User: Which surface of the target does this nanobody cover? The target is a CopC domain-containing protein from Anaerolineales.

Target sequence: MNRQKWILALALALLLAAWRPWAVQAHAVPVQSIPADGAVLTSSPKQVTVTFSNVLDPSGSQLVVYDRRGQKVDIGDCGVAAVDPTRKTLVTTLESDLPPGKYNIYWTSITDTEDVHDGHVVNGQLEFFIAEPPWLTFLKGVGIALGVATALGGWFGFMATRRQLKRLEQKLQGA

Starting nanobody: QVQLQESGGGLVQPGGSLRLSCAASGTIFSLGFMGWYRQAPGKERELVASIFSDGSTDYAESVEGRFTISRDNVKNTLYLQMNSLKPEDTAMYYCRDMFSDSWGQGTQVTVSS

The two are predicted to dock like this:
Amino acid sequence: MNRQKWILALALALLLAAWRPWAVQAHAVPVQSIPADGAVLTSSPKQVTVTFSNVLDPSGSQLVVYDRRGQKVDIGDCGVAAVDPTRKTLVTTLESDLPPGKYNIYWTSITDTEDVHDGHVVNGQLEFFIAEPPWLTFLKGVGIALGVATALGGWFGFMATRRQLKRLEQKLQGA
Amino acid sequence: QVQLQESGGGLVQPGGSLRLSCAASGTIFSLGFMGWYRQAPGKERELVASIFSDGSTDYAESVEGRFTISRDNVKNTLYLQMNSLKPEDTAMYYCRDMFSDSWGQGTQVTVSS
């Protein structure tokens, strides 16, 4: 077997090893969420929706939402959103009137296709925050300002009293 | 279903250390989001430490700097290293798979002089 045949065989093997079929995105990963990842909200959201890059298997795909204390704040109704005909969106309802703080959205996606290769199940997390009302932040600032003013007034009153006592002591000694 | 089994609890003196283990098994397995909770008598169950899919961790203020959560993905085991234990740490400790909302049976930790 001559060198040309070996070179061609090696080149074909390398081309086949380097050739990747046109990859269809097999995994379903988040492409959009409401609340958005990292969002800072001014009010308690009623629900979480997460839209994925691929069609979801509704039996195994889910969202769970936890507060920073480890309490579950979704009501356990997670499902594929009926209003999304592409079946790529999970939705879950949250408890009402969630307090300010950090919240984590944990998701598991299972892709509903026959061509799924390795990594059929994917999971990850997103987060959002609920901010304190602006008026509460203002009231805390007013409270701090009043505390500082009281302390400064007390200090100035103390210093003024000391000056008055010192002047009186000088008068008595001079007499 | 995810099955969780805690071990490593016991009686220890104040200032001592314990290492809790949580062995996970079952058809739906996710060490990607796990937590340790504790419940003292007459109190609500509270989150002590959590570990996320990216390996980041979060701790309750009462245990920050004293407790360390970790996991071994080869053994499918979650750990809680508890150092500088105080009598206030006395509680039943539970492992939770926070995705499946599955709990272990708990392991008792008692810190007394």

Expert: It covers a face of beta strands bearing the target's Tyr66 and Tyr106, plus the loop around Gly70. Every structure and binding effect here comes from computational prediction, not measurement. Numbering is sequential along each chain, with no antibody scheme.

User: In the binder's CDR3 loop, Met98 rests against target Tyr66 and hydrogen-bonds to it through the backbone. Does methionine 98 to tryptophan make the binder stickier?

Expert: No, it is predicted to be far less sticky, so the starting design remains the current lead. No reliable binding pose emerges. The bulky indole may not fit where flexible methionine does.

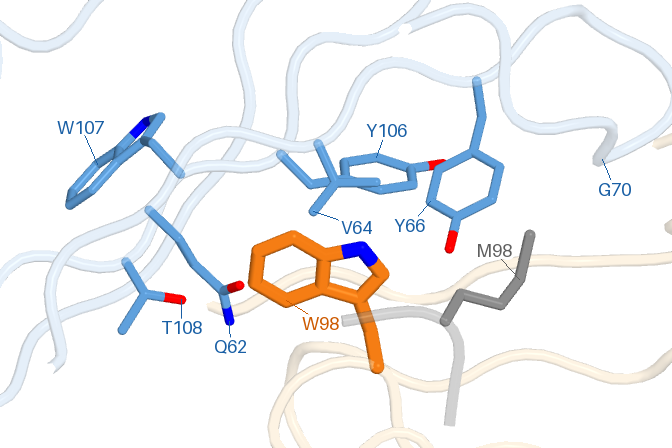
Methionine 98 to tryptophan, with the old side chain in gray, the new in orange, and target residues including Tyr66 and Tyr106 in blue. In every panel, a dashed line is a polar contact in that particular model; some don't hold up in repeat predictions, and the text doesn't count them.

User: Binder Phe33, in CDR1, lies against target Tyr66 and Tyr106. Does phenylalanine 33 to arginine reduce affinity?

Expert: Yes, predicted affinity falls sharply, and the candidate is dropped. Its placement is uncertain, but burying a charge against these aromatic rings is plausibly costly.

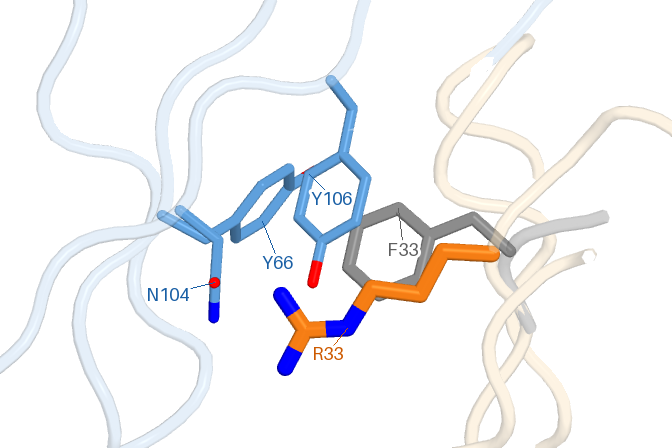
Phenylalanine 33 to arginine, overlaid on the earlier pose, with target Tyr66 and Tyr106.

User: Binder Phe52, in CDR2, contacts target Tyr106 and Gln125. True or false: phenylalanine 52 to lysine costs some binding.

Expert: False; it gains predicted binding and becomes the current lead. Lysine touches the same two residues, so the contacts alone don't explain the gain. Its hydrocarbon stem may suit the tyrosine while its charged tip tolerates water better than a phenyl ring does.

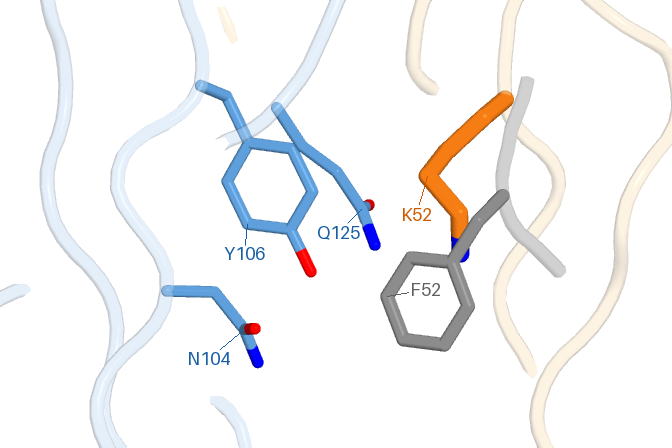
Phenylalanine 52 to lysine, with target Tyr106 and Gln125.

User: Binder Phe99, in CDR3, nestles among target Gln62, Val64, Tyr106, Trp107 and Thr108. How does phenylalanine 99 to tyrosine change affinity?

Expert: It is expected to fall far below the current lead's. The candidate has no dependable pose. The added hydroxyl may lack room or a hydrogen-bond partner.

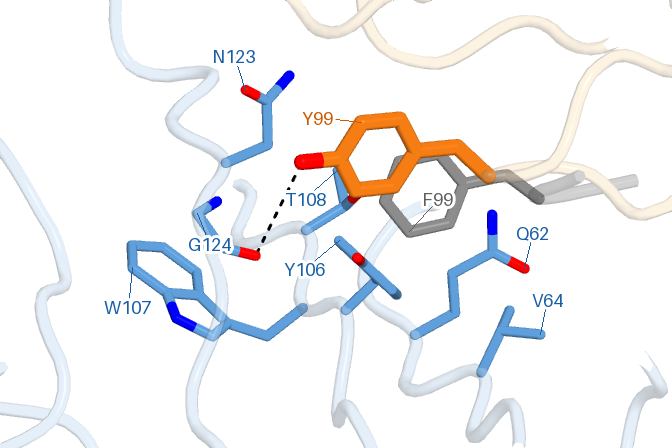
Phenylalanine 99 to tyrosine, with target Gln62, Val64 and Tyr106.

User: Binder Asp101, in CDR3, leans on target Lys72. Is it true that aspartate 101 to tyrosine leaves binding unaffected?

Expert: No, modelled binding drops, so aspartate stays. Tyrosine touches and hydrogen-bonds to that lysine, but the pose shifts, and binder Phe33 and Arg96 lose contact with target Tyr66. That disruption, and perhaps the lost negative charge beside the lysine, seems to outweigh the new bond.

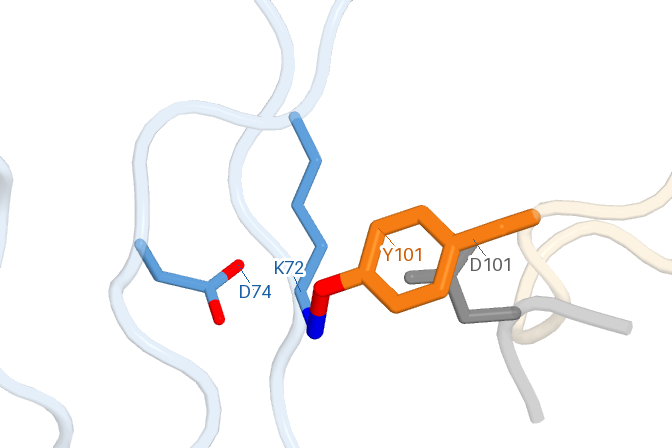
Aspartate 101 to tyrosine, with target Lys72 and Asp74.

User: Binder Ser53, in CDR2, just grazes target Asn123. Does serine 53 to leucine make the binder stickier?

Expert: No, it is predicted to be less sticky than the current lead. Leucine settles against the asparagine, but binder Phe99 loses target Val64, and binder Lys52 comes near the similarly charged target Lys102. The extra bulk may nudge other residues out of place.

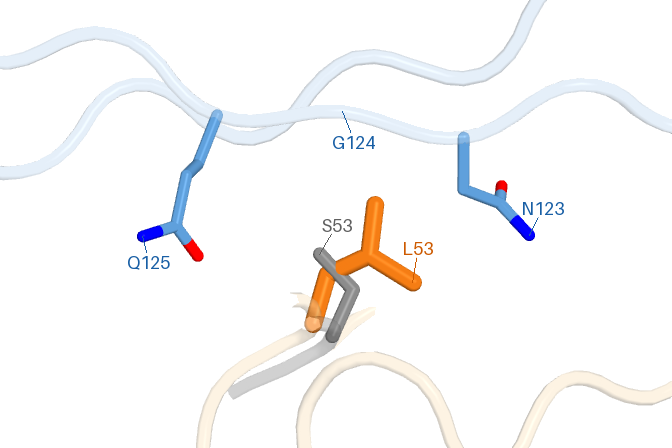
Serine 53 to leucine, with the old binder overlaid on the new pose, by target Asn123 and Gln125.

User: Binder Phe99 still occupies the patch around target Val64 and Tyr106. Does phenylalanine 99 to methionine reduce affinity?

Expert: No, computed affinity increases, and this becomes the current lead, with binder Lys52 retained. Methionine touches target Gln62, Val64, Tyr106 and Trp107, though not Thr108, and adds a backbone hydrogen bond to Gln62. Its flexibility may let it fill the space while the backbone moves into bonding range.

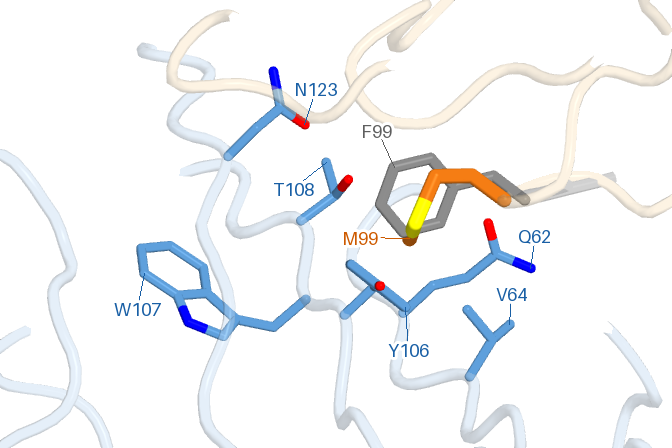
Phenylalanine 99 to methionine, with target Gln62, Val64, Tyr106 and Trp107.

User: Binder Ser56, in CDR2, has no lasting target contact. True or false: serine 56 to asparagine costs some binding.

Expert: False; predicted binding is retained, with no gain to carry forward. Asparagine finds no consistent partner either, which probably explains why.

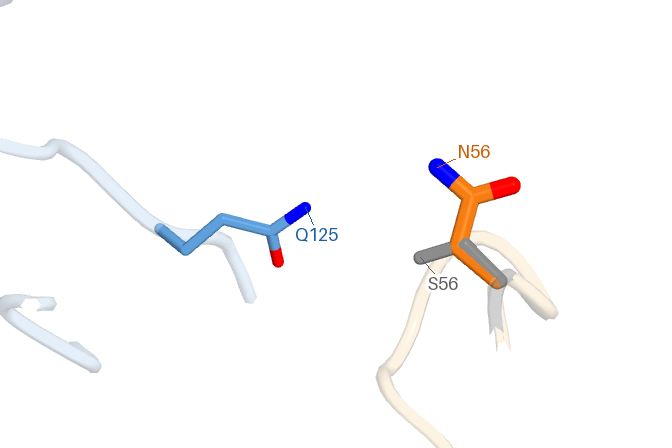
Serine 56 to asparagine, with target Gln125.

User: Binder Phe33 spans target Tyr66 and Tyr106. How does phenylalanine 33 to methionine change affinity?

Expert: It is expected to stay about level, and the current lead stands. Methionine keeps only the contact with target Tyr106, suggesting that this position needn't reach both rings.

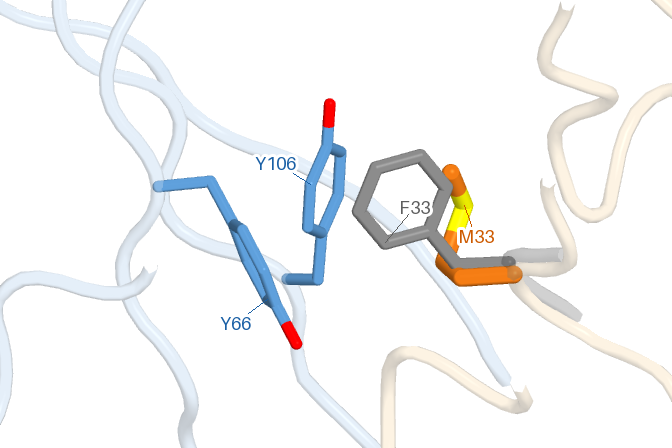
Phenylalanine 33 to methionine, with target Tyr66 and Tyr106.

User: Binder Phe29, in CDR1, sits against target Gly60 and Ile110. Is it true that phenylalanine 29 to glycine leaves binding unaffected?

Expert: Yes, it is essentially unaffected in the prediction, and the substitution isn't kept. Glycine holds neither contact, so they apparently contribute little.

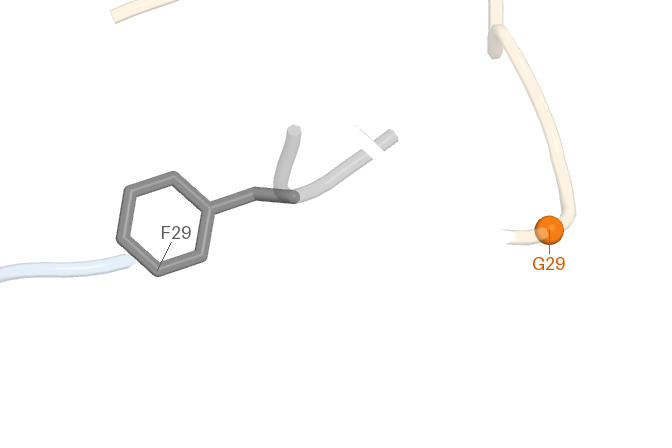
Phenylalanine 29 to glycine, with the old binder overlaid on the new pose.

User: Binder Met99 touches target Gln62, Val64, Tyr106 and Trp107, with a backbone bond to Gln62. Does methionine 99 to leucine make the binder stickier?

Expert: No, it is modelled as less sticky, so methionine stays. Leucine touches only target Tyr106 and Asn123, and the hydrogen bond disappears. Its shorter, branched shape probably fits less well. Like the aromatic variants, it suggests that hydrophobicity alone isn't enough here.

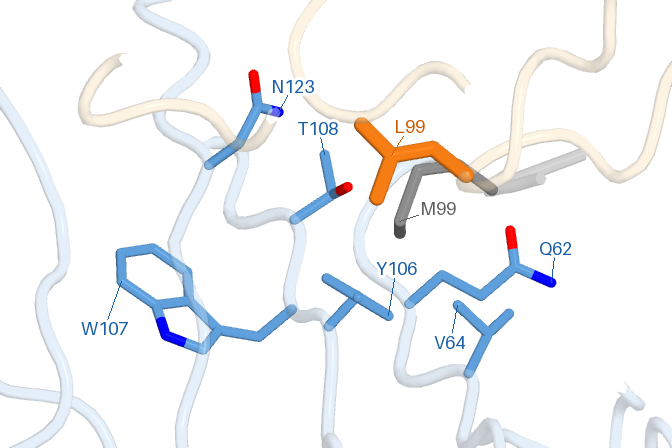
Methionine 99 to leucine, with target Gln62, Tyr106 and Asn123.

User: Binder Phe29 still meets target Gly60 and Ile110. Does phenylalanine 29 to histidine reduce affinity?

Expert: No, predicted affinity seems steady, and the current lead is unchanged. Histidine touches only target Ile110. Together with glycine, this points to a tolerant position.

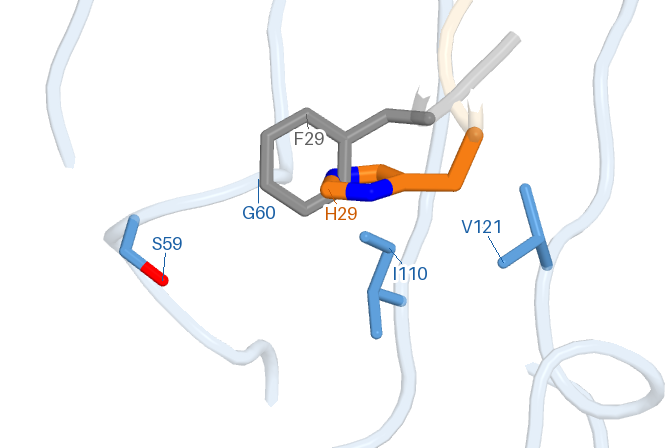
Phenylalanine 29 to histidine, with target Gly60 and Ile110.

User: Binder Ser53 now rests against target Asn123. True or false: serine 53 to arginine costs some binding.

Expert: True, some computed binding is lost, so serine remains. Arginine keeps that contact, but binder Arg96 loses its hydrogen bond to the backbone of target Gly70. As with leucine, a larger side chain here seems to disturb contacts elsewhere.

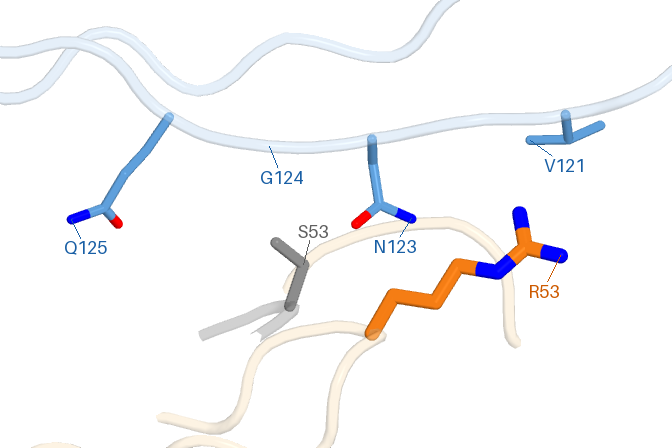
Serine 53 to arginine, with target Val121, Asn123 and Gln125.

User: Binder Ser30, in CDR1, hydrogen-bonds to target Asn123. How does serine 30 to asparagine change affinity?

Expert: It probably leaves it unchanged, going by the prediction, and isn't adopted. Asparagine bonds to the same partner, so one small polar group apparently stands in for another.

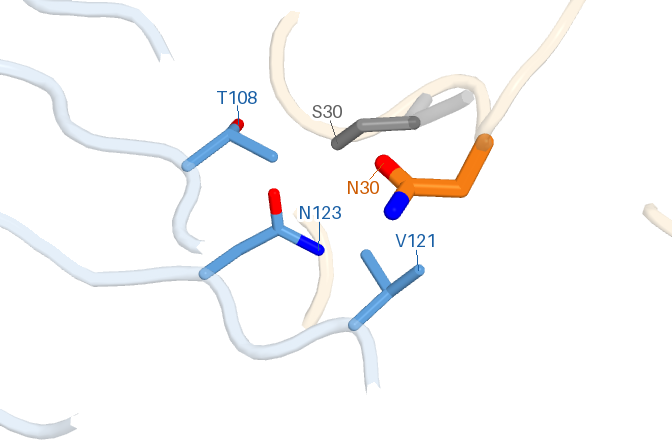
Serine 30 to asparagine, with target Thr108, Val121 and Asn123.

User: With binder Phe33 against target Tyr66 and Tyr106, is it true that phenylalanine 33 to tyrosine leaves binding unaffected?

Expert: Yes, modelled binding is much the same, and the current lead holds. Tyrosine keeps both contacts and adds a hydrogen bond to target Tyr106. That bond may merely repay the cost of taking the hydroxyl out of water.

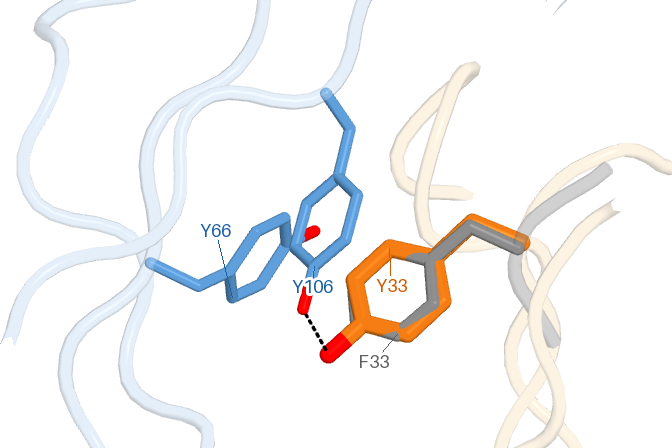
Phenylalanine 33 to tyrosine, with target Tyr66 and Tyr106.

User: Binder Asp54, in CDR2, has no regular partner on the target. Does aspartate 54 to glutamine make the binder stickier?

Expert: No, it is predicted to be about equally sticky, so aspartate stays. Glutamine brushes target Asn123 and Gly124, while binder Ser53 loses its contact with that asparagine. These small changes may cancel.

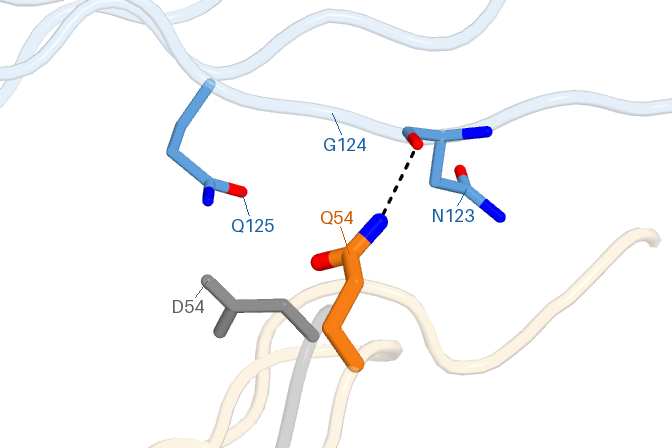
Aspartate 54 to glutamine, with target Asn123 and Gly124.

User: Binder Phe33 still contacts target Tyr66 and Tyr106. Does phenylalanine 33 to isoleucine reduce affinity?

Expert: No, predicted affinity increases, making this the current lead. Isoleucine touches only target Tyr106, and binder Ser30 loses its bond to target Asn123, so the contacts don't account for the gain. A compact, branched side chain may sit more snugly than methionine or a ring.

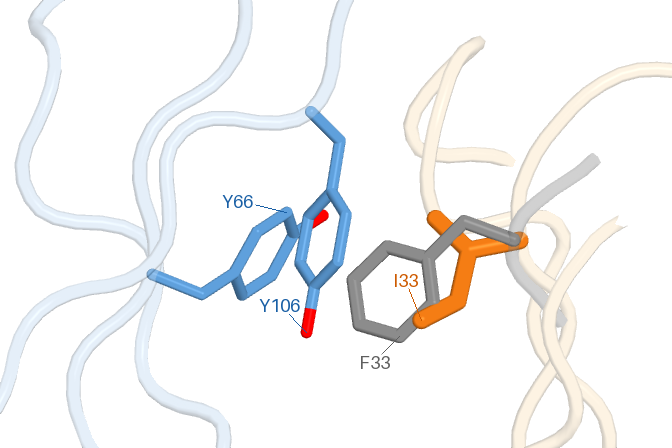
Phenylalanine 33 to isoleucine, with target Tyr66 and Tyr106.

User: Binder Arg96, in CDR3, lies against target Tyr66 and hydrogen-bonds to the backbone of target Gly70. True or false: arginine 96 to phenylalanine costs some binding.

Expert: True, and the predicted loss is large, so arginine stays. Phenylalanine keeps the tyrosine contact but cannot make the bond, and the pose shifts. In the binder's framework, Tyr37 loses its own bond to target Gly70, and Leu47 leaves target Arg69 and Gly70. Binder Ile33, Glu44 and Lys52 pick up target Asn123, Arg69 and Gly124 respectively, without making up the loss. Arginine probably helps anchor the target loop.

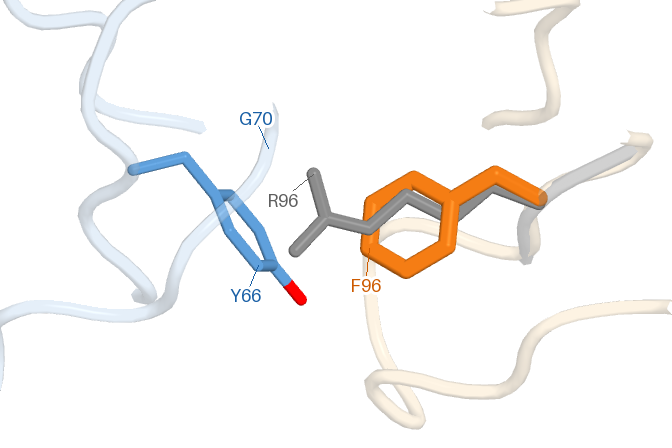
Arginine 96 to phenylalanine, with the old binder overlaid on the new pose, by target Tyr66 and Gly70.

User: Which candidate is best overall?

Expert: The one combining phenylalanine 52 to lysine, phenylalanine 99 to methionine and phenylalanine 33 to isoleucine. It is predicted to bind far better than the starting design, and its interface is modelled with confidence.

Its sequence: QVQLQESGGGLVQPGGSLRLSCAASGTIFSLGIMGWYRQAPGKERELVASIKSDGSTDYAESVEGRFTISRDNVKNTLYLQMNSLKPEDTAMYYCRDMMSDSWGQGTQVTVSS

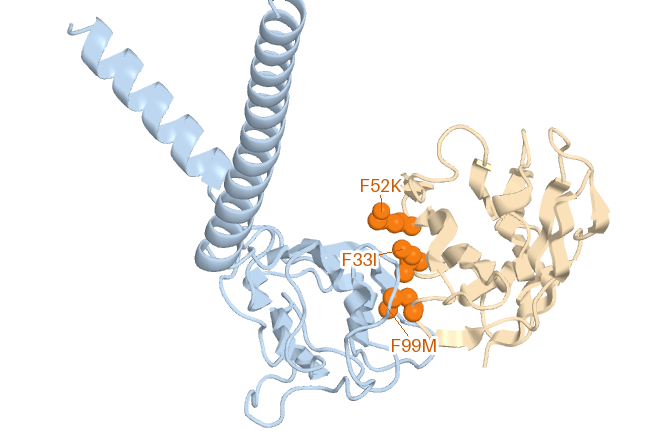
The whole final complex, with the target in pale blue, the binder in pale orange and the substituted side chains as orange spheres.

User: So what does this target want from a binder?

Expert: The predictions favor well-fitted, medium-sized hydrophobic side chains on the strand face. Binder Ile33 meets target Tyr106, binder Met98 meets target Tyr66, and binder Met99 fills the patch around target Gln62, Val64 and Tyr106, with both methionines making backbone hydrogen bonds. Beside target Tyr106 and Gln125, lysine is preferred to phenylalanine at binder position 52.

They also favor keeping a grip on the target loop, with binder Arg96 and Tyr37 hydrogen-bonding to the backbone of target Gly70 and binder Leu47 alongside. Binder position 53 does best small, and position 101 does better as aspartate than tyrosine next to target Lys72. Binder positions 29, 30, 54 and 56 tolerate the substitutions tried, without benefit.

On the binder, the predictions argue most strongly against arginine at 33, phenylalanine at 96, tryptophan at 98 and tyrosine at 99, and also against leucine at 99 and bulk at 53.